A nanobody against GDP-mannose 4,6-dehydratase

The nanobody covers a patch of GDP-mannose 4,6-dehydratase from a Chloroflexota bacterium where hydrophobic side chains from strands and a helix lie among charged residues and accessible loop backbone. All structures and outcomes described here are predictions from a model, and none has been checked by experiment.

Target sequence: MTEKFLVTGGAGFTGSHLCEKLVHNGHHVVAIDDLSTGRLENIQHLRPLPNFQFVRETITNLQVLDHLTSEADIVVHR

Starting nanobody: QVQLVESGGGLVQAGGSLRLSCAASGISVSLLVVAWYRQDPGKQRALVARIYIDGSTRYDDSVKGRFTISRDNAKNTVHLQMNSLKPEDTAVYYCNAIDTDTVDYYWGQGTQVTVSS

Folding the sequences together gives this model.
């Protein structure tokens, strides 16, 4: 069963591991992170995969967050 | 250990109603995104209804206006009220829960719903 996940803080340590788990289980994942504490290297291996997308943006940008949330089946906050 | 146990399935005539229950143990349903899925033989499970931690809900278009998902935190259960049942609603219904902290999925064993014409 395939679902669409939005992971906030997805380039952080725990967030990137959750993204990894979800992608390898066949789910579509959008990670949003402004890279203030997250690190791009944590998700570099996921970025080429067709079921992973990274959005560099702050979660305080409510227009972007609301849009991504509306397209997601599940939101995970990190 | 987290367990989900479905109940409330059975045989009902078209136009009738059933109320499915999903009882959780080992975790509070208030911490979970809970959904009902249906499965036809040989097919993948398909989403019927979902209730989020904040209480918002989503429904498959085919059940909107007929089915209602709800959470009862005191009984640690999630329900699916199924009204105006049609023969095409016949399927095995599964309770699913997702712990958003761990992204662990939990599934019940399923309950059969059969709607006769």

Residues are numbered sequentially along each chain, not by an antibody scheme. Each variant is built on the incumbent, the best design so far, and compared with it.

The first variant combines R50H and R58N in the binder's CDR2, and its predicted affinity is far lower. In the incumbent, R50 forms a salt bridge with target E3 and rests against I74, while R58 hydrogen-bonds to the backbone of target A72. The variant has no reliable pose. Both replacements are shorter and largely uncharged, but their effects cannot be separated here.

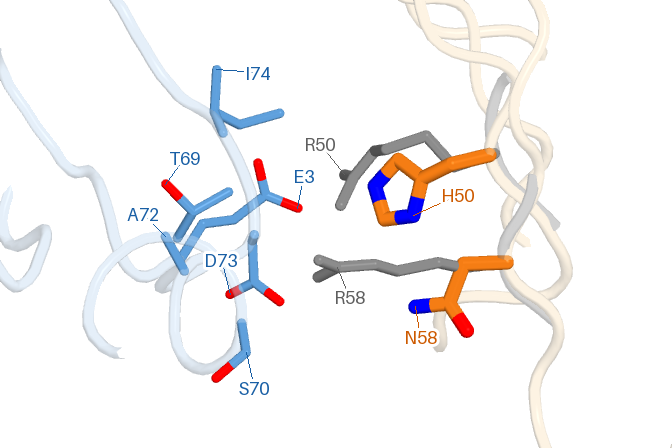
R50H and R58N overlaid on the earlier pose near target E3, A72, D73 and I74, with old side chains gray, new ones orange and target residues blue. Only one of the repeated predictions is pictured each time, with dashes for its possible hydrogen bonds; only those that persist from model to model count as bonds in the text.

S28A, in CDR1, leaves predicted affinity about the same. Neither serine nor alanine makes steady contact with the target, and the incumbent stays.

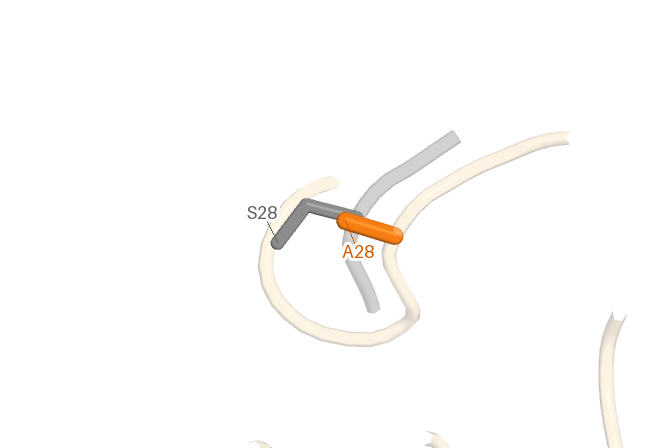
S28A, with no target residue close enough to draw.

Y105W, in CDR3, is strongly disfavored by the calculation. The tyrosine lies against target M1 and F5, whereas with tryptophan the model cannot place the binder confidently. The larger double ring may not fit this site.

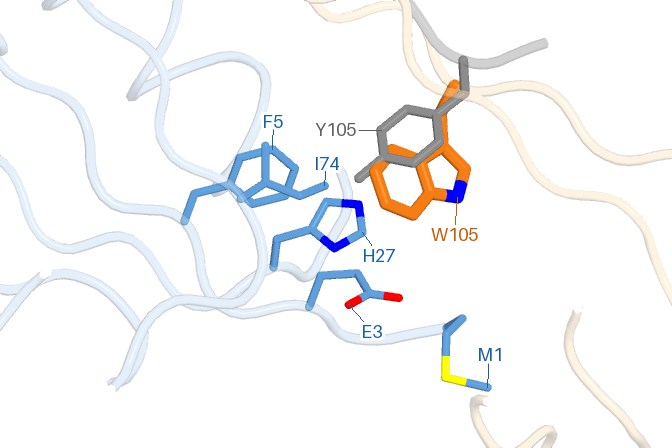
Y105W with target M1, E3, F5, H27 and I74.

With R50I, predicted affinity is much lower. Isoleucine could in principle keep a hydrophobic contact with target I74, but it cannot pair with E3, and no dependable pose emerges. The arginine's charge and reach probably matter more than its nonpolar contact.

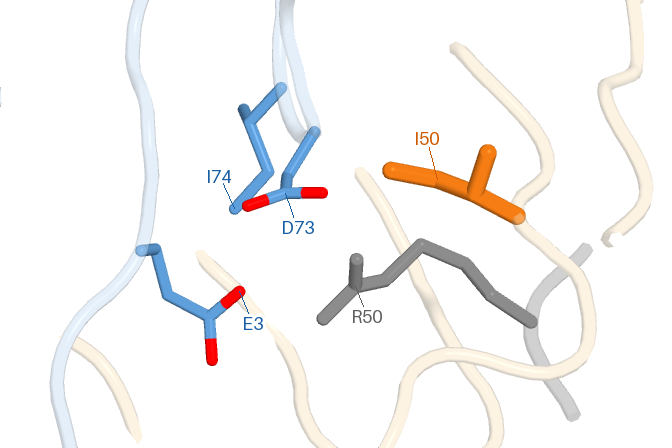
R50I with target E3, D73 and I74.

The calculation disfavors Y105L. Leucine remains hydrophobic but lacks both the flat ring that meets target M1 and F5 and the hydroxyl, and the pose becomes uncertain. Hydrophobicity alone seems insufficient.

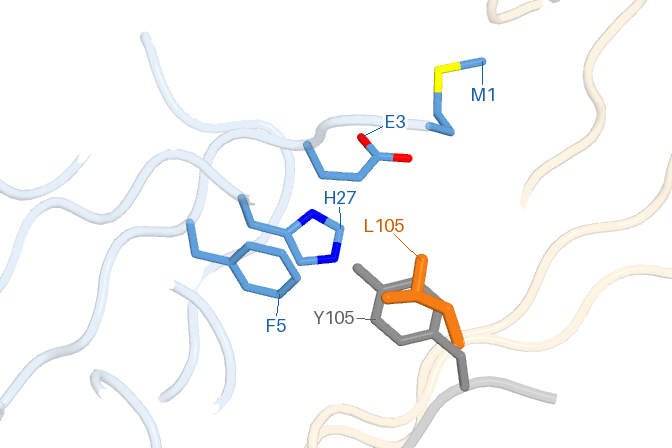
Y105L with target M1, E3, F5 and H27.

D104E, also in CDR3, lowers predicted affinity. The aspartate forms a salt bridge with K21 on the target's helix. Glutamate keeps the charge yet yields no trustworthy pose, which suggests that one extra methylene misplaces the carboxylate.

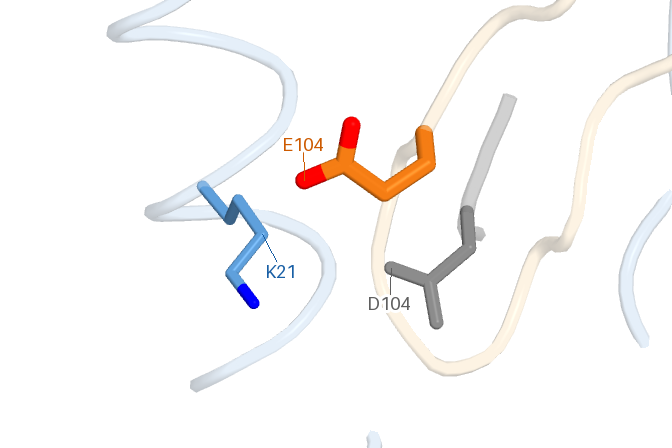
D104E with target K21.

L32F, in CDR1, is favored by the calculation and becomes the incumbent. Neither residue touches the target consistently, and binder V103 loses its contact with target L18. The contacts do not explain the gain, though the ring might help support the binder's loops.

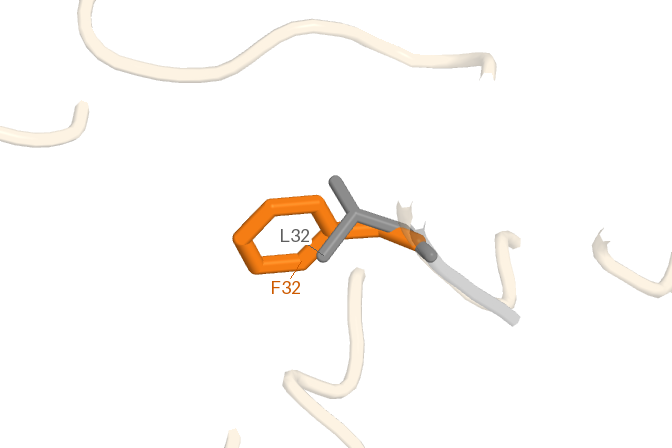
L32F, with no target residue in drawing range.

Predicted affinity is higher with I98V, in CDR3, and this mutation is carried forward too. Valine keeps the contact with target I74 using one carbon fewer, while binder R50 no longer leans on I74. The smaller side chain may let the surfaces settle together more easily.

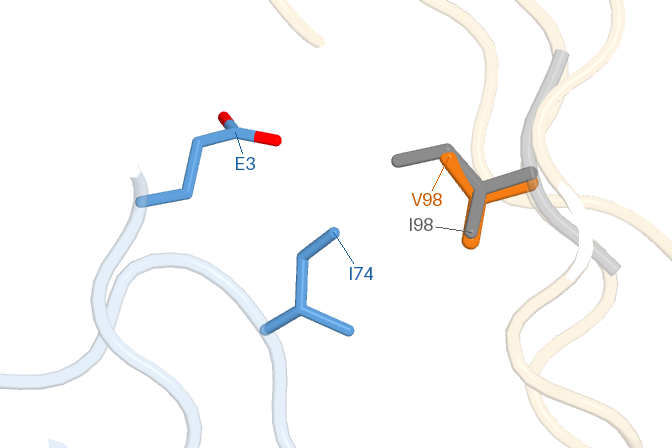
I98V with target E3 and I74.

S28A together with V34T, both in CDR1, is favored, and the incumbent takes on both. Neither position has a steady target contact before or after, so the cause is unclear. The earlier neutral result for S28A points toward V34T, but that mutation is never tried alone.

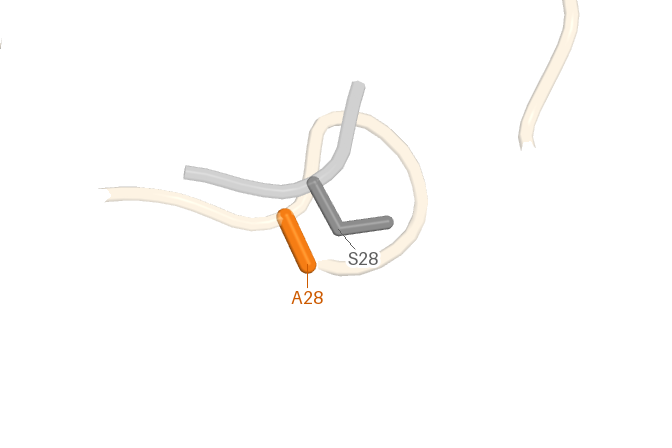
S28A, with no target residue near enough to appear.

For V103L, in CDR3, predicted affinity is far lower. In the current incumbent, the valine sits against K21 and L22 of the target's helix. Leucine keeps L22 but trades K21 for L18. Its extra length may shift the loop along the helix, although the contacts alone do not account for so large a loss.

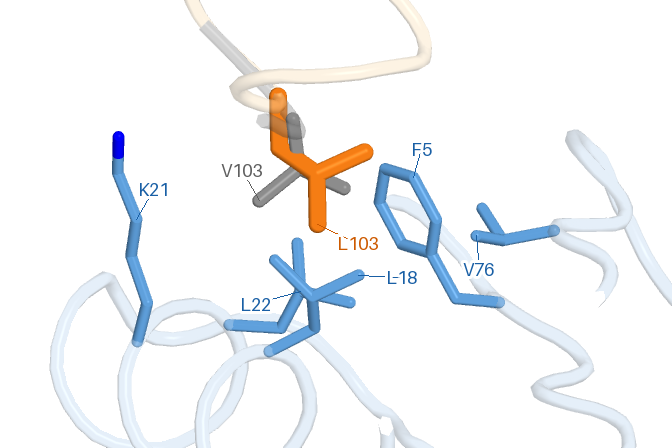
V103L with target F5, L18, K21, L22 and V76.

The pair V98Y and V103I is heavily disfavored. The two valines meet target I74 and the K21 and L22 pair, respectively, and with both enlarged the model finds no convincing arrangement. Crowding is a plausible cause, but it cannot be assigned to either mutation.

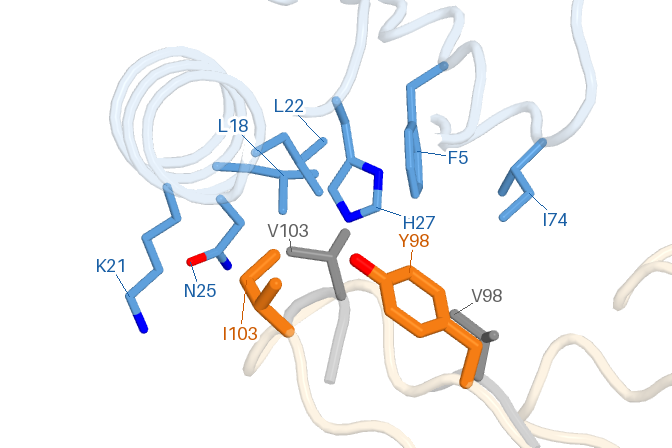
V98Y and V103I with target residues including K21, L22 and I74.

R50E brings a large drop in predicted affinity. By now the arginine both pairs with target E3 and hydrogen-bonds to the backbone of D73. Glutamate gives no reliable pose, probably because it brings a negative charge toward E3 and has no hydrogen to donate.

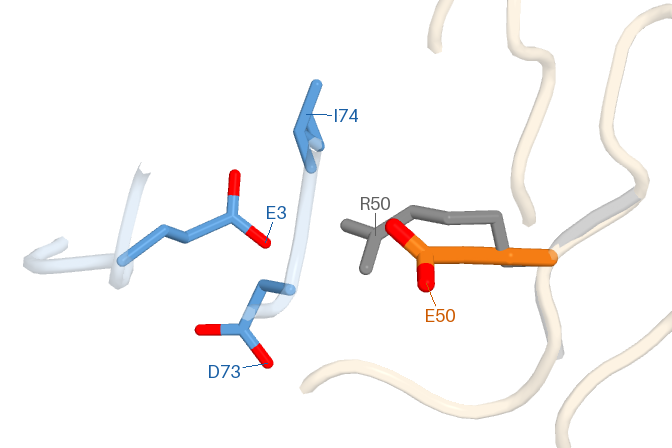
R50E overlaid on the earlier pose, with target E3, D73 and I74.

The calculation strongly disfavors R50H on its own. Histidine is short and mostly neutral, an unlikely substitute for an arginine spanning target E3 and the D73 backbone, and the pose is again uncertain. A large predicted loss therefore does not require the R58N that accompanied it earlier.

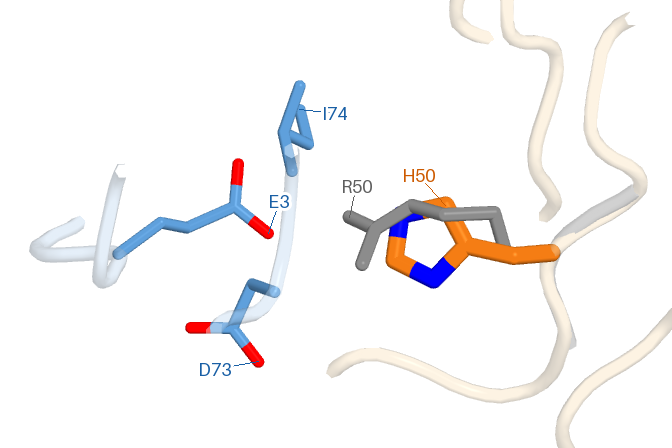
R50H overlaid on the earlier pose, with target E3, D73 and I74.

When T102W and Y105F are combined in CDR3, predicted affinity is much lower. The incumbent's Y105 touches target M1, E3, F5 and H27 and hydrogen-bonds to E3, and phenylalanine keeps all but the hydrogen bond. W102 retains the threonine's backbone hydrogen bond to target K21 and adds contact with L18. Binder V103 moves from K21 toward F5 and L18, and binder D101 loses its salt bridge with target R78. The new hydrophobic contacts apparently fail to repay the lost polar ones.

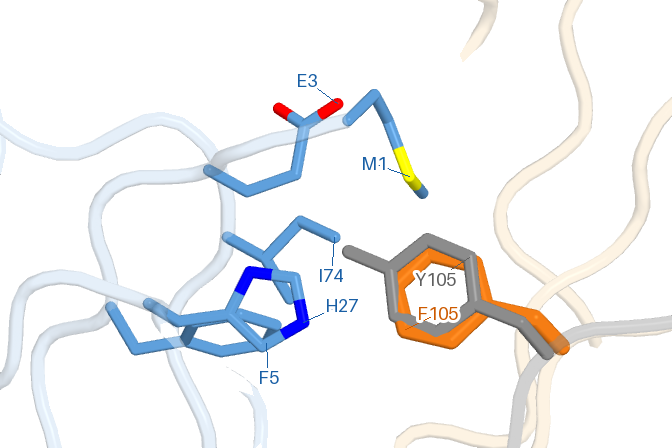
Y105F with target M1, E3, F5, H27 and I74.

Y105S is disfavored. Serine has a hydroxyl but no ring to carry it outward, and it keeps none of the tyrosine's steady contacts. Binder V103 gains contact with target V76, while the salt bridge from D101 to target R78 disappears, hinting that the tyrosine helps position the whole loop.

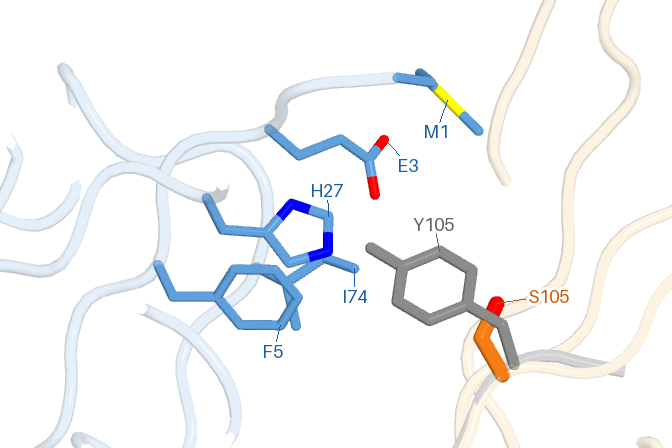
Y105S with target M1, E3, F5, H27 and I74.

Y105F alone also has lower predicted affinity. The ring still meets target M1, E3, F5 and H27, and only the hydrogen bond to E3 is missing, so the hydroxyl appears to contribute. The loss is smaller than with the double mutation, implying that T102W adds a cost in that combination.

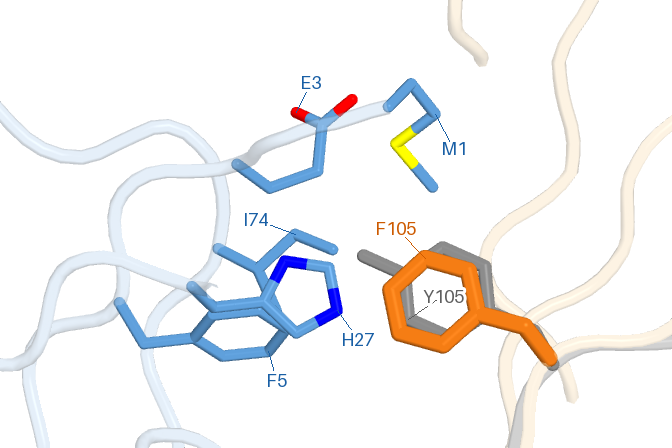
The single mutation Y105F with target M1, E3, F5, H27 and I74.

The calculation disfavors V98L combined with D101Y, both in CDR3. Leucine still contacts target I74. Y101 keeps the backbone hydrogen bond to target R78 but merely lies against the arginine where aspartate formed a salt bridge. Binder V103 exchanges K21 for F5 and L18, and Y105 loses H27. Either the lost charge pair or the added bulk could be responsible.

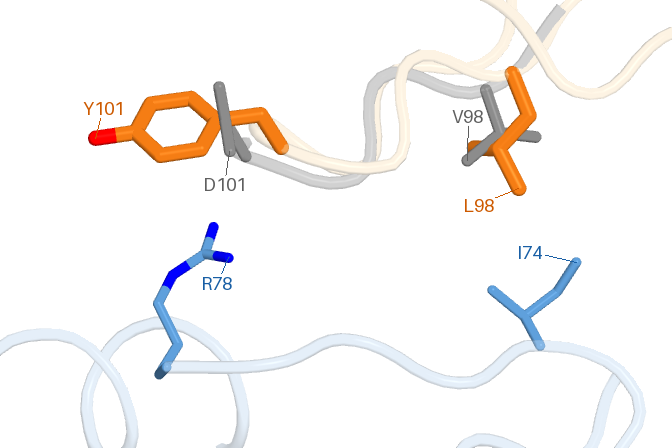
V98L and D101Y with target I74 and R78.

V103Y makes predicted affinity far lower. A large ring replaces the compact valine beside target K21 and L22, and the binder can no longer be placed with confidence. As with leucine, the side chain is probably too big.

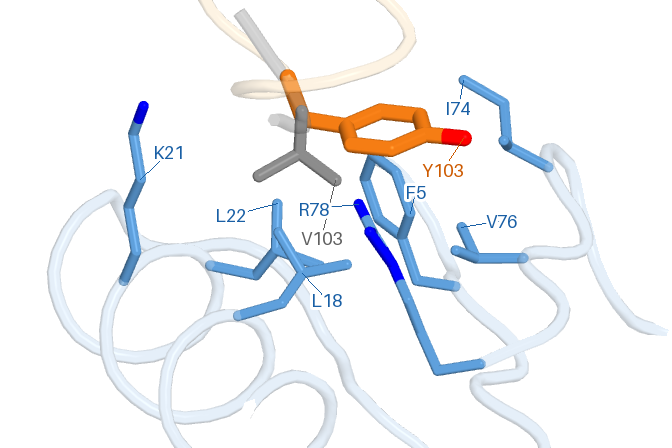
V103Y with target residues including L18, K21, L22 and V76.

The best design overall carries S28A, L32F, V34T and I98V. Its predicted affinity is far higher than that of the starting nanobody, and its modelled interface is confident.

Final nanobody: QVQLVESGGGLVQAGGSLRLSCAASGIAVSLFVTAWYRQDPGKQRALVARIYIDGSTRYDDSVKGRFTISRDNAKNTVHLQMNSLKPEDTAVYYCNAVDTDTVDYYWGQGTQVTVSS

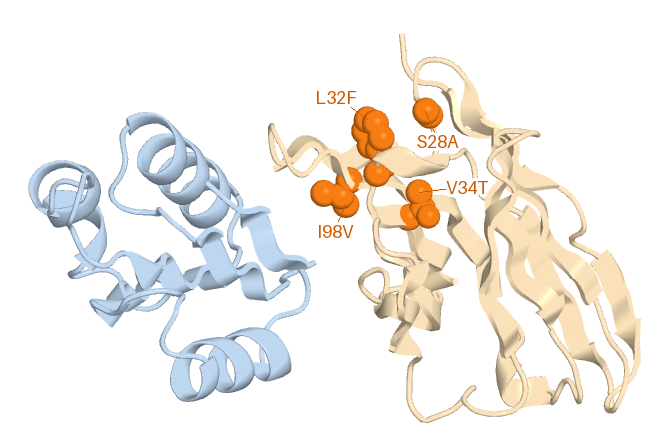
The final complex, with the target pale blue, the binder pale orange and side chains that differ from the start as orange spheres.

Against this target, the predictions favor a binder that surrounds E3 with partners: arginine at binder position 50 for the salt bridge, and tyrosine at 105 for a hydrogen bond and a ring against target M1, F5 and H27. Binder Y37 also hydrogen-bonds to E3 and joins W107 against M1, while Y52 and R58 engage the backbone of target D73 and A72, though none of these four is varied alone.

In CDR3, the favored pattern is compact valines at 98 and 103, facing target I74 and the helix, with aspartate at 104 for K21 and probably at 101 for R78. The backbones of 101 and 102 add hydrogen bonds to target R78 and K21. The calculations argue against enlarging these CDR3 side chains, replacing Y105, or removing the positive charge at 50. CDR1 offers room for predicted gains, even at positions that make no steady contact with the target.